# A nanobody meets a YbaK domain, side chain by side chain

The target is a YbaK/aminoacyl-tRNA synthetase-associated domain-containing protein from a Micrarchaeota archaeon, possibly just one domain of it. The site combines an N-terminal helix, which displays both acidic and hydrophobic side chains, with nearby loops, strands and part of another helix.

Target sequence: MNEFEKKLADFISDNGINAEHLIFETSCHTVEEACASCGATPEDFVKNVSVVNKKTGEFMVAIVPGEKKLDWKKLYVLVGSRDLRMATSEEVLEKTGFPAGGTPSFGYAARFFIDNGVFEKKLVYSGGGSTFALTRVSTDEILRANQGTKADLAKD

Starting nanobody: QVQLQESGGGLVQAGGSLRLSCAASERTLNAYKMGWFRQAPGREREFLAQIYWLSGKTYYAESVKDRTTISRDNAKNTVYLEMNNLNADDTGIYFCAAGLGYSRDPGVGFDYWGQGTQVTVSS

Computed backbone of the complex, before any changes:
Amino acid sequence: MNEFEKKLADFISDNGINAEHLIFETSCHTVEEACASCGATPEDFVKNVSVVNKKTGEFMVAIVPGEKKLDWKKLYVLVGSRDLRMATSEEVLEKTGFPAGGTPSFGYAARFFIDNGVFEKKLVYSGGGSTFALTRVSTDEILRANQGTKADLAKD
Amino acid sequence: QVQLQESGGGLVQAGGSLRLSCAASERTLNAYKMGWFRQAPGREREFLAQIYWLSGKTYYAESVKDRTTISRDNAKNTVYLEMNNLNADDTGIYFCAAGLGYSRDPGVGFDYWGQGTQVTVSS
Repeated sequence: MNEFEKKLADFISDNGINAEHLIFETSCHTVEEACASCGATPEDFVKNVSVVNKKTGEFMVAIVPGEKKLDWKKLYVLVGSRDLRMATSEEVLEKTGFPAGGTPSFGYAARFFIDNGVFEKKLVYSGGGSTFALTRVSTDEILRANQGTKADLAKD
Repeated sequence: QVQLQESGGGLVQAGGSLRLSCAASERTLNAYKMGWFRQAPGREREFLAQIYWLSGKTYYAESVKDRTTISRDNAKNTVYLEMNNLNADDTGIYFCAAGLGYSRDPGVGFDYWGQGTQVTVSS
């Protein structure tokens, strides 16, 4: 278990989060790789899209179903700003403490938004703290742990 | 921004008890843990207790753990500190703090601080 995986495991334990932490021998860097590693389909996943406000530096995470894409226009309206962009890999590591491609849906400071469509599934996979790990967790537990705002964020 | 407001300070008799409250703004929902610290005049700030919001797990400084309780009311976004058997060495400004980043080290990783509330123990 590397330092990032241990950090997330400790966070789950310390905060009493009901999530399964899964560590693999093979890469889970992309949704496709994660599906191969755990035998699931993209519909069983969520993606944690890291977003930065170019003007203020505010860090946000938009959580969308794994088979969907973030609708930037909907996010602009929700946030009230067009100055949003995807965070770089370096910014993700700095702001979350986890590498890009392994970012979990909780365990770091961010303004969280969760697409309403995420809750059409009871149980999902999310990032597990490294590109070799996943969490398996209920969508209600994600909301409890990250206190995110439910909204319409995915492309139709 | 996280905003923290302490209350419940004041004058207390030696041997008595204190009960402090810390009201947190909605933005404190991004915090993973809350803590209490104190600072006597001319001394460095001292960690007293911390609590994790989600689990309620607590840690106490060894020097005060036998007479101190930290608790939380998630519905009110409020953290409490109770301390019994006070003496003159307990006089100081008591601060509530919130930790946004993760750290397991007790008393470490607190990013936001209240203004503090004075507690004075008369002997």

Every structure here is modeled, and every effect on binding is a prediction rather than a measurement. Numbering runs sequentially along each chain, not by an antibody scheme.

At the start, the binder's Tyr52, Ser55, Lys57, Tyr102 and Arg104 gather around target Asp14, while its Tyr32 and Tyr102 meet target Phe11. Each trial is made on, and compared with, the best design so far, called the parent.

## CDR1 and the approach to Phe11

The first trial, K33A, shortens a CDR1 lysine that has no consistent contact with the target. The substitution is predicted to be strongly unfavorable for binding, and no reliable complex emerges. The contacts don't explain this, though Lys33 may support the binder's own loops.

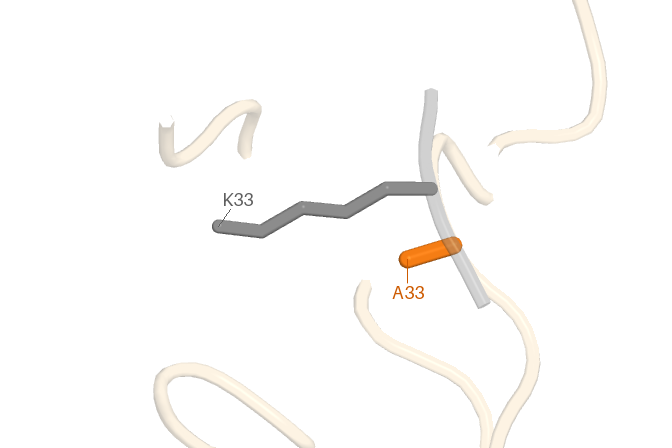
K33A, with the old side chain gray and the new one orange; target residues, blue in these close-ups, are too distant to appear here. Here and below, any dashes link polar atoms that lie close in one sampled model; the text follows the consensus of the predictions, so the two can differ.

Next door, binder Tyr32 rests against target Phe11. Y32W, applied to this binder, yields a much looser predicted binder of the target. The variant cannot be placed with confidence, perhaps because tryptophan's double ring needs more room than this spot offers.

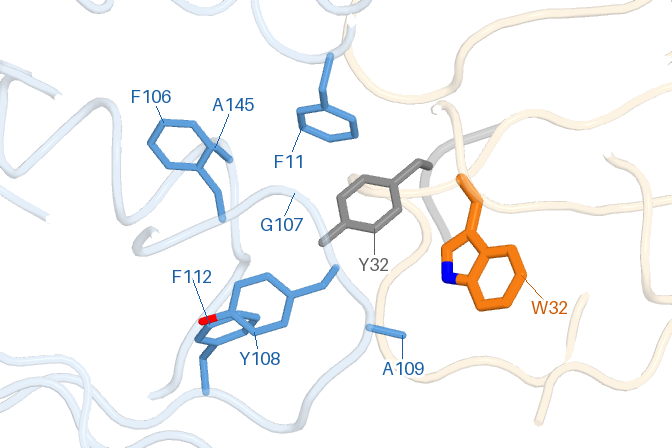
Y32W among target residues including Phe11, Gly107 and Tyr108.

## CDR2 at Asp14, CDR1 at Gln147

In CDR2, Tyr52 lies against target Asp14. If the binder is given Y52L, it is expected to bind the target far better. Leu52 keeps the contact, and binder Tyr102 and Arg104 now press against Asp14 too, although Tyr102 leaves target Asp10 and binder Leu54 leaves target Ile17. A smaller side chain may let its neighbors close around the aspartate. This design becomes the parent.

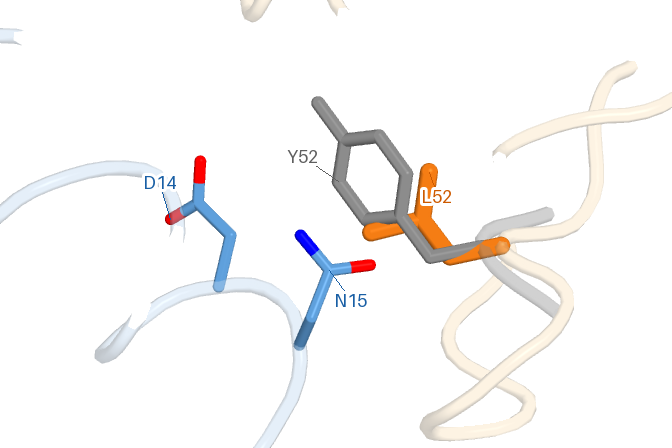
Y52L beside target Asp14 and Asn15.

Binder Leu29 leans on target Gln147. If you make L29F, predicted binding stays about where it was. The phenylalanine only grazes Gln147, and binder Asn30 loses a hydrogen bond to the backbone of target Ala110. The position seems to tolerate either hydrophobic side chain, and the parent is kept.

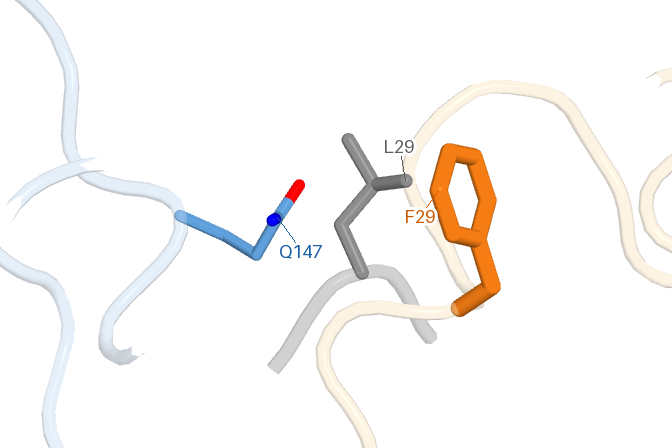
L29F next to target Gln147.

## CDR3 between loop and helix

Binder Leu100 brushes target Tyr108 and Ala109. It seems that L100P, placed in the parent, is unfavorable to modeled binding. Pro100 has no lasting target contact, and the nanobody shifts. Its Tyr32 loses target Phe11 and Gly107, its Ala31 meets Tyr108, and its Asn30 trades the backbone of Ala110 for those of Arg144 and Ala145. Proline's restricted backbone may reshape CDR3 and displace CDR1.

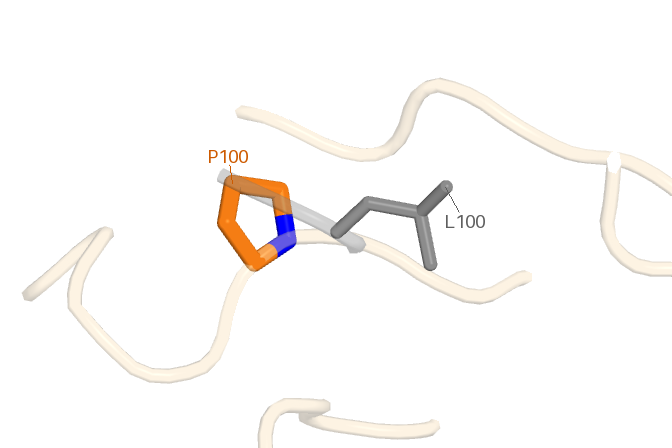
L100P, with the old binder laid onto the new pose and no target residue near enough to draw.

Binder Arg104 forms salt bridges with target Asp10 and Asp14, close to the like charge of Lys6. R104P is predicted to strongly disfavor complex formation. No convincing bound arrangement remains, plausibly because proline removes the charge pairing while also constraining the loop.

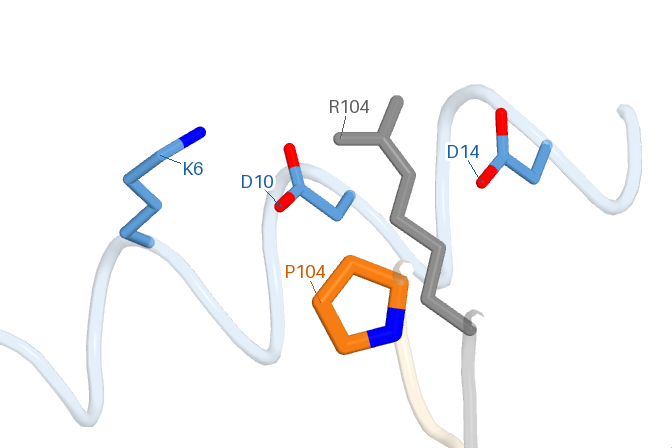
R104P with target Lys6, Asp10 and Asp14.

## The tip of CDR2

L54Y replaces a binder leucine nestled against target Asn15 and Ala145. The substitution is computed to be highly unfavorable for binding, leaving no trustworthy complex. A long, rigid ring may fit poorly where these two helices meet.

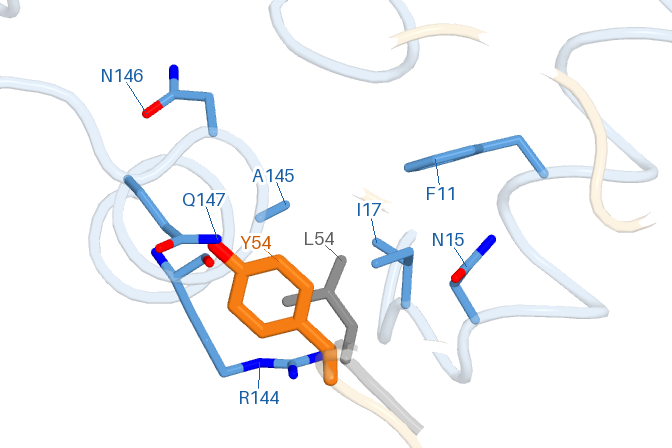
L54Y laid onto the parent's pose, near target Asn15, Ile17 and Ala145.

L54E puts an acid at that same contact with Asn15 and Ala145. Applied to the parent, it yields a far looser binder in the prediction, again without a dependable placement. Burying a charge is costly, so the two results together suggest that this spot prefers a compact, nonpolar side chain.

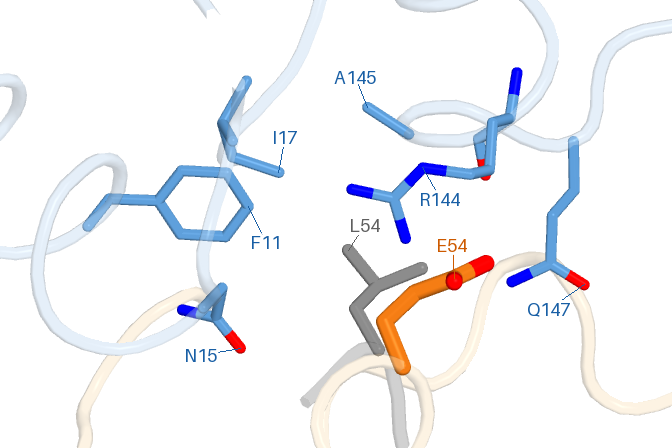
L54E laid onto the parent's pose, near target Asn15, Arg144 and Ala145.

The neighboring binder residue, Trp53, makes no persistent target contact. Given W53H, the nanobody is expected to bind much worse, and its position on the target becomes uncertain. No direct contact accounts for that; the large ring might help hold CDR2 in shape.

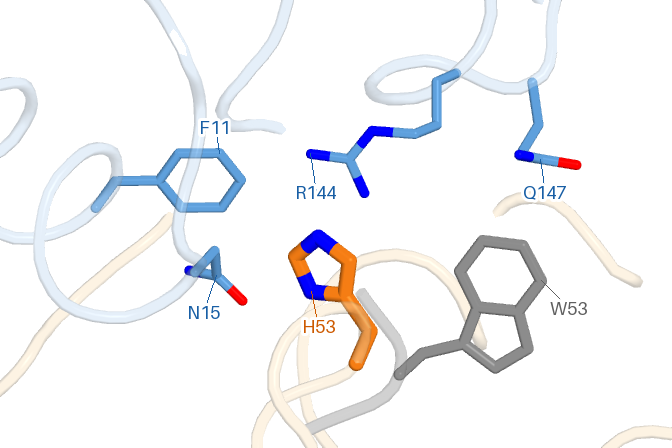
W53H with target Phe11, Asn15, Arg144 and Gln147.

## Around the middle of CDR3

Binder Gly101 makes only glancing contact with target Ala109. If you make G101L, computed binding goes down. Leu101 reaches target Thr96 and other contacts form, including binder Leu100 with Ala109, but binder Arg104 no longer lies snugly against Asp14. Glycine's flexibility may be worth more than the added surface.

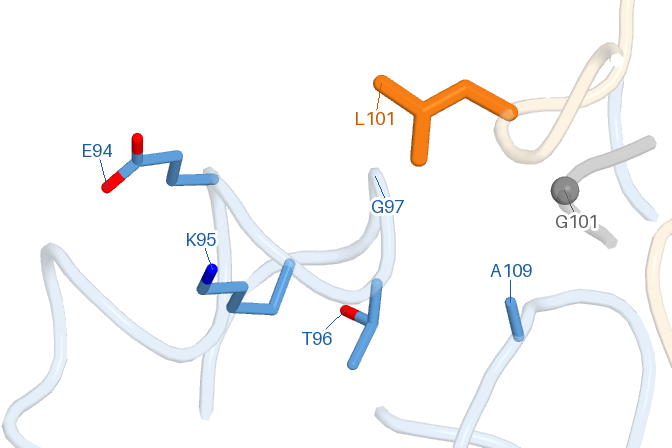
G101L near target Lys95, Thr96 and Ala109.

W53L/S55A/G101H/Y102F alters two binder loops. Trp53 has no regular partner and Gly101 skims target Ala109. Ser55 touches target Asn15 and hydrogen-bonds to the Asp14 backbone, while Tyr102 touches Phe11 and hydrogen-bonds to Asp14. In the parent, this set seems very unfavorable to predicted binding, and no clear complex forms. Removing both hydroxyls near Asp14 could matter, but the four effects cannot be separated.

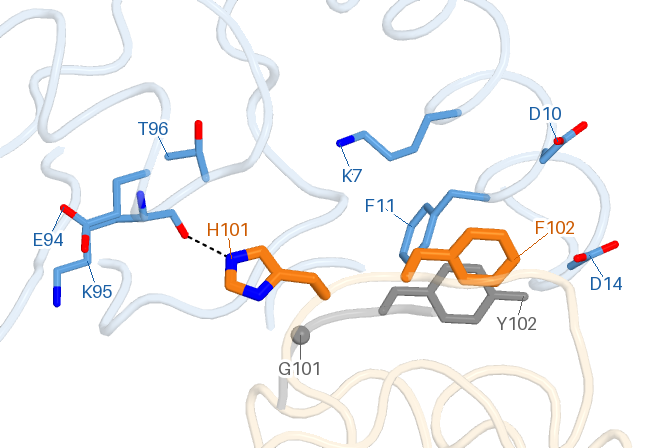
Y102F and G101H with target residues including Phe11, Asp14 and Thr96.

## The face around Tyr108 and its neighbors

The parent still carries only Y52L when L29F/N30V/L100A/S103N is tried. Binder Leu29 touches target Gln147, Asn30 bonds to the target backbone at Ala110, Leu100 grazes Tyr108 and Ala109, and Ser103 has no stable partner. The combination is predicted to favor complex formation.

Val30 now sits against target Phe112, Asn146 and Gln147, and the backbone of binder Ala31 gains a hydrogen bond to Gln147. Phe29 and Ala100 make light contact, while Asn103 stays unengaged. Closer CDR1 packing is a plausible reason, though no single substitution can take the credit. All four carry forward.

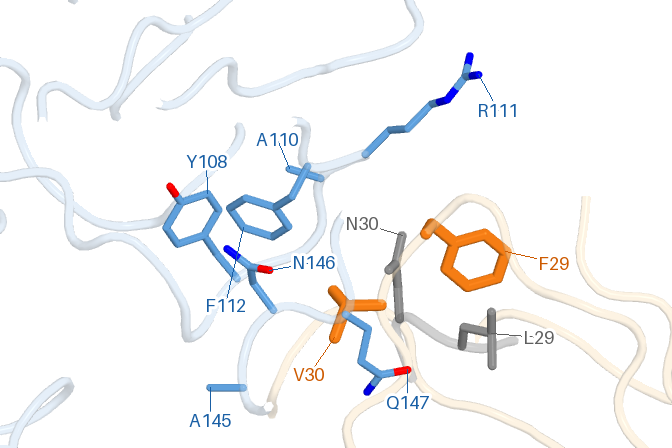
N30V and L29F near target Ala110, Phe112, Asn146 and Gln147.

Y32L replaces a binder tyrosine that now contacts target Phe11, Gly107 and Tyr108 and hydrogen-bonds to the backbone of the latter two. The substitution is predicted to be favorable for binding, and it joins the parent.

Leu32 touches the same residues without those bonds, suggesting that nonpolar fit matters more here. In CDR2, Leu54 regains target Ile17 but loses a backbone bond to Arg144, and Ser55 adds one to Asn15. In CDR1, Val30 loses target Phe112, Ala31 loses its bond to Gln147, and Glu26 approaches the like-charged target Glu58.

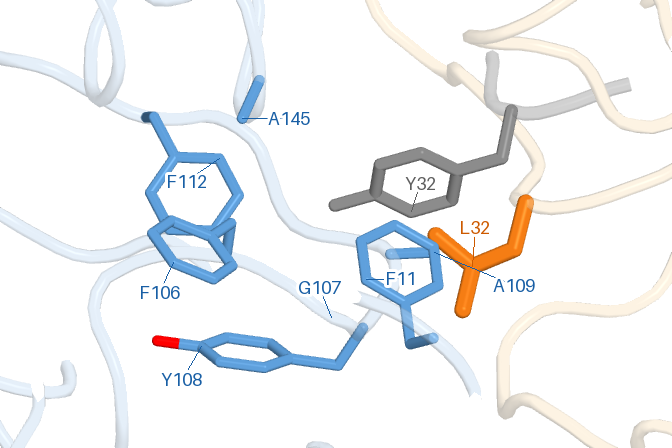
Y32L facing target Phe11, Gly107 and Tyr108.

L32F/L54K/Y102L/R104L spans all three binder loops. Leu32 occupies the target's Phe11 patch, Leu54 meets Asn15, Ile17 and Ala145, and Tyr102 and Arg104 engage Asp10 and Asp14. Applied together, these substitutions yield a far looser predicted binder with no credible docked position. They put charge into a nonpolar contact and strip polar partners from the aspartates, either of which could contribute.

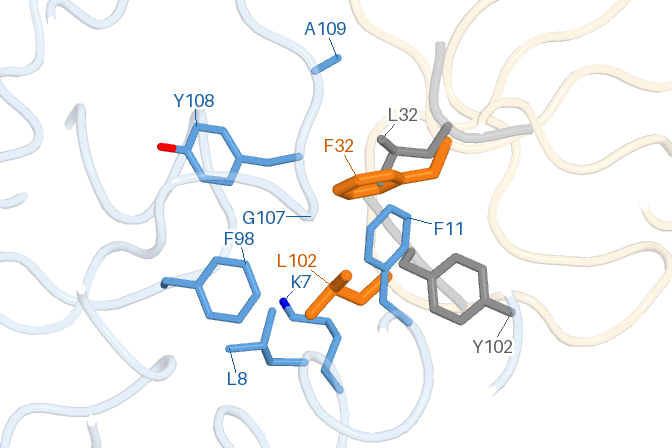
Y102L and L32F laid onto the parent's pose, near target Lys7, Phe11 and Tyr108.

L32H changes only the binder leucine touching target Phe11, Gly107 and Tyr108. With it, the nanobody is expected to bind far worse. Histidine keeps those contacts and even bonds to the Tyr108 backbone, while binder Ser55 loses a hydrogen bond to target Asn15. The new bond may not repay the cost of taking a polar ring out of water.

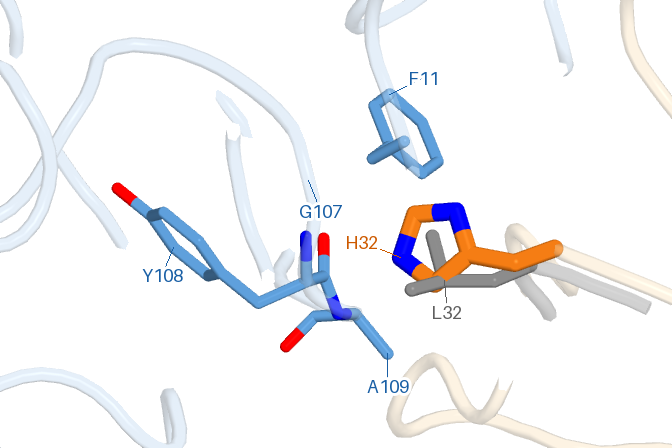
L32H with target Phe11, Gly107, Tyr108 and Ala109.

## Along the acidic helix and across the site

Next comes W53Y/L54V/A100F/Y102H. In this parent, binder Trp53 brushes target Gln147, Leu54 rests on Asn15, Ile17 and Ala145, and Ala100 shares a backbone hydrogen bond with Ala109. Binder Tyr102 covers Asp10 and Phe11 and bonds to Asp14. The set seems strongly unfavorable to modeled binding, with no well-defined complex. Valine's shorter reach, phenylalanine's bulk or the lost tyrosine hydroxyl could each play a part.

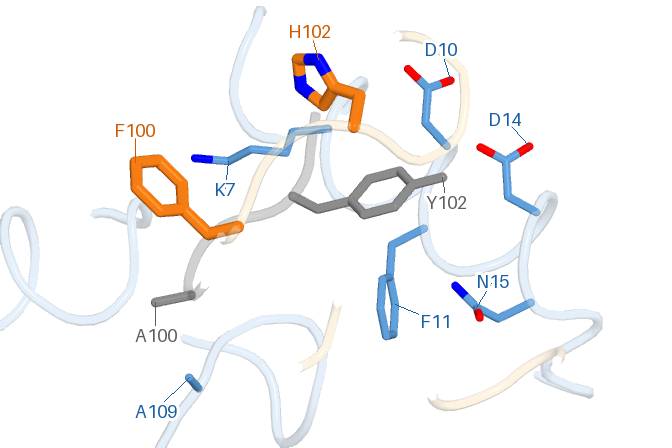
Y102H and A100F laid onto the parent's pose, near target Asp10, Phe11, Asp14 and Ala109.

Binder Arg104 still bridges target Asp10 and Asp14. If you make R104S, predicted binding goes down. Serine touches and hydrogen-bonds to Asp10, but the salt bridges are gone, and easing the approach of binder Glu26 to target Glu58 does not compensate. Alongside the proline result, this points to a preference for a long, positively charged side chain.

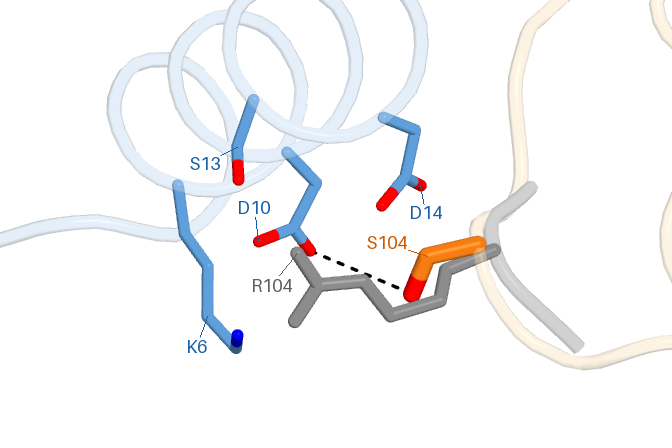
R104S with target Lys6, Asp10, Ser13 and Asp14.

V30S/L32Y/L52H/N103Y replaces binder Val30, which skims target Ala109 and Gln147, Leu32 at the Phe11 patch, Leu52 against Asp14, and the unengaged Asn103. The combination is predicted to heavily disfavor complex formation, and the nanobody finds no reliable placement. Returning rings to positions 32 and 52 may undo the earlier gains, though this trial isolates neither.

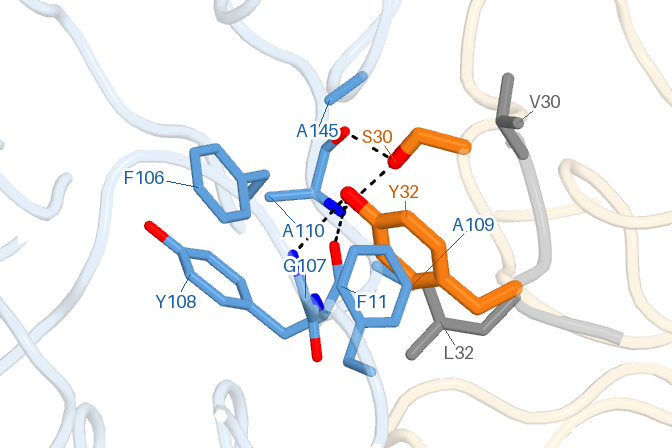
L32Y and V30S near target Phe11, Gly107, Tyr108 and Ala110.

## What this surface asks of a binder

The best design carries L29F/N30V/Y32L/Y52L/L100A/S103N. It has a confidently modeled interface and is predicted to bind far better than the starting nanobody.

Final sequence: QVQLQESGGGLVQAGGSLRLSCAASERTFVALKMGWFRQAPGREREFLAQILWLSGKTYYAESVKDRTTISRDNAKNTVYLEMNNLNADDTGIYFCAAGAGYNRDPGVGFDYWGQGTQVTVSS

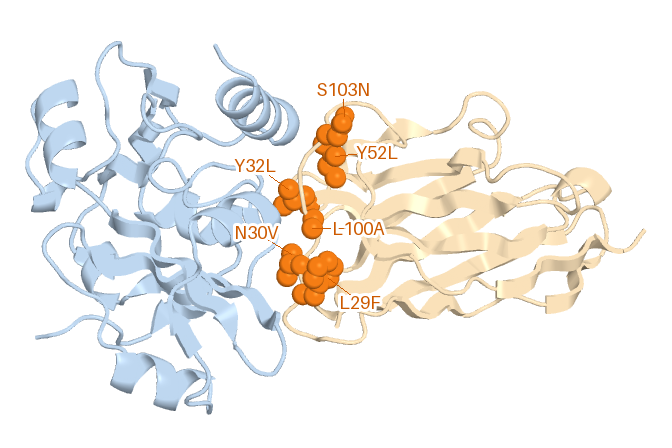
The whole final complex, with the target pale blue, the binder pale orange and the side chains that differ from the start as orange spheres.

The predictions favor polar partners for the target's acidic helix. Binder Arg104 pairs with Asp10 and Asp14, Tyr102 offers a hydrogen bond to Asp14 and a ring to Phe11, and Ser55 and Lys57 bond to Asn15 and the Asp14 backbone, respectively.

Around them, the predictions favor leucine-sized nonpolar side chains: binder position 32 against Phe11, Gly107 and Tyr108, position 52 against Asp14, and position 54 against Asn15, Ile17 and Ala145. A small alanine suffices at binder position 100, whose backbone pairs with target Ala109.

In the binder, they argue against tryptophan or histidine at 32, tyrosine or glutamate at 54, proline at 100, leucine in place of Gly101, and loss of the arginine at 104. They also favor keeping Lys33 and Trp53, since a residue with little target contact is not necessarily free to change.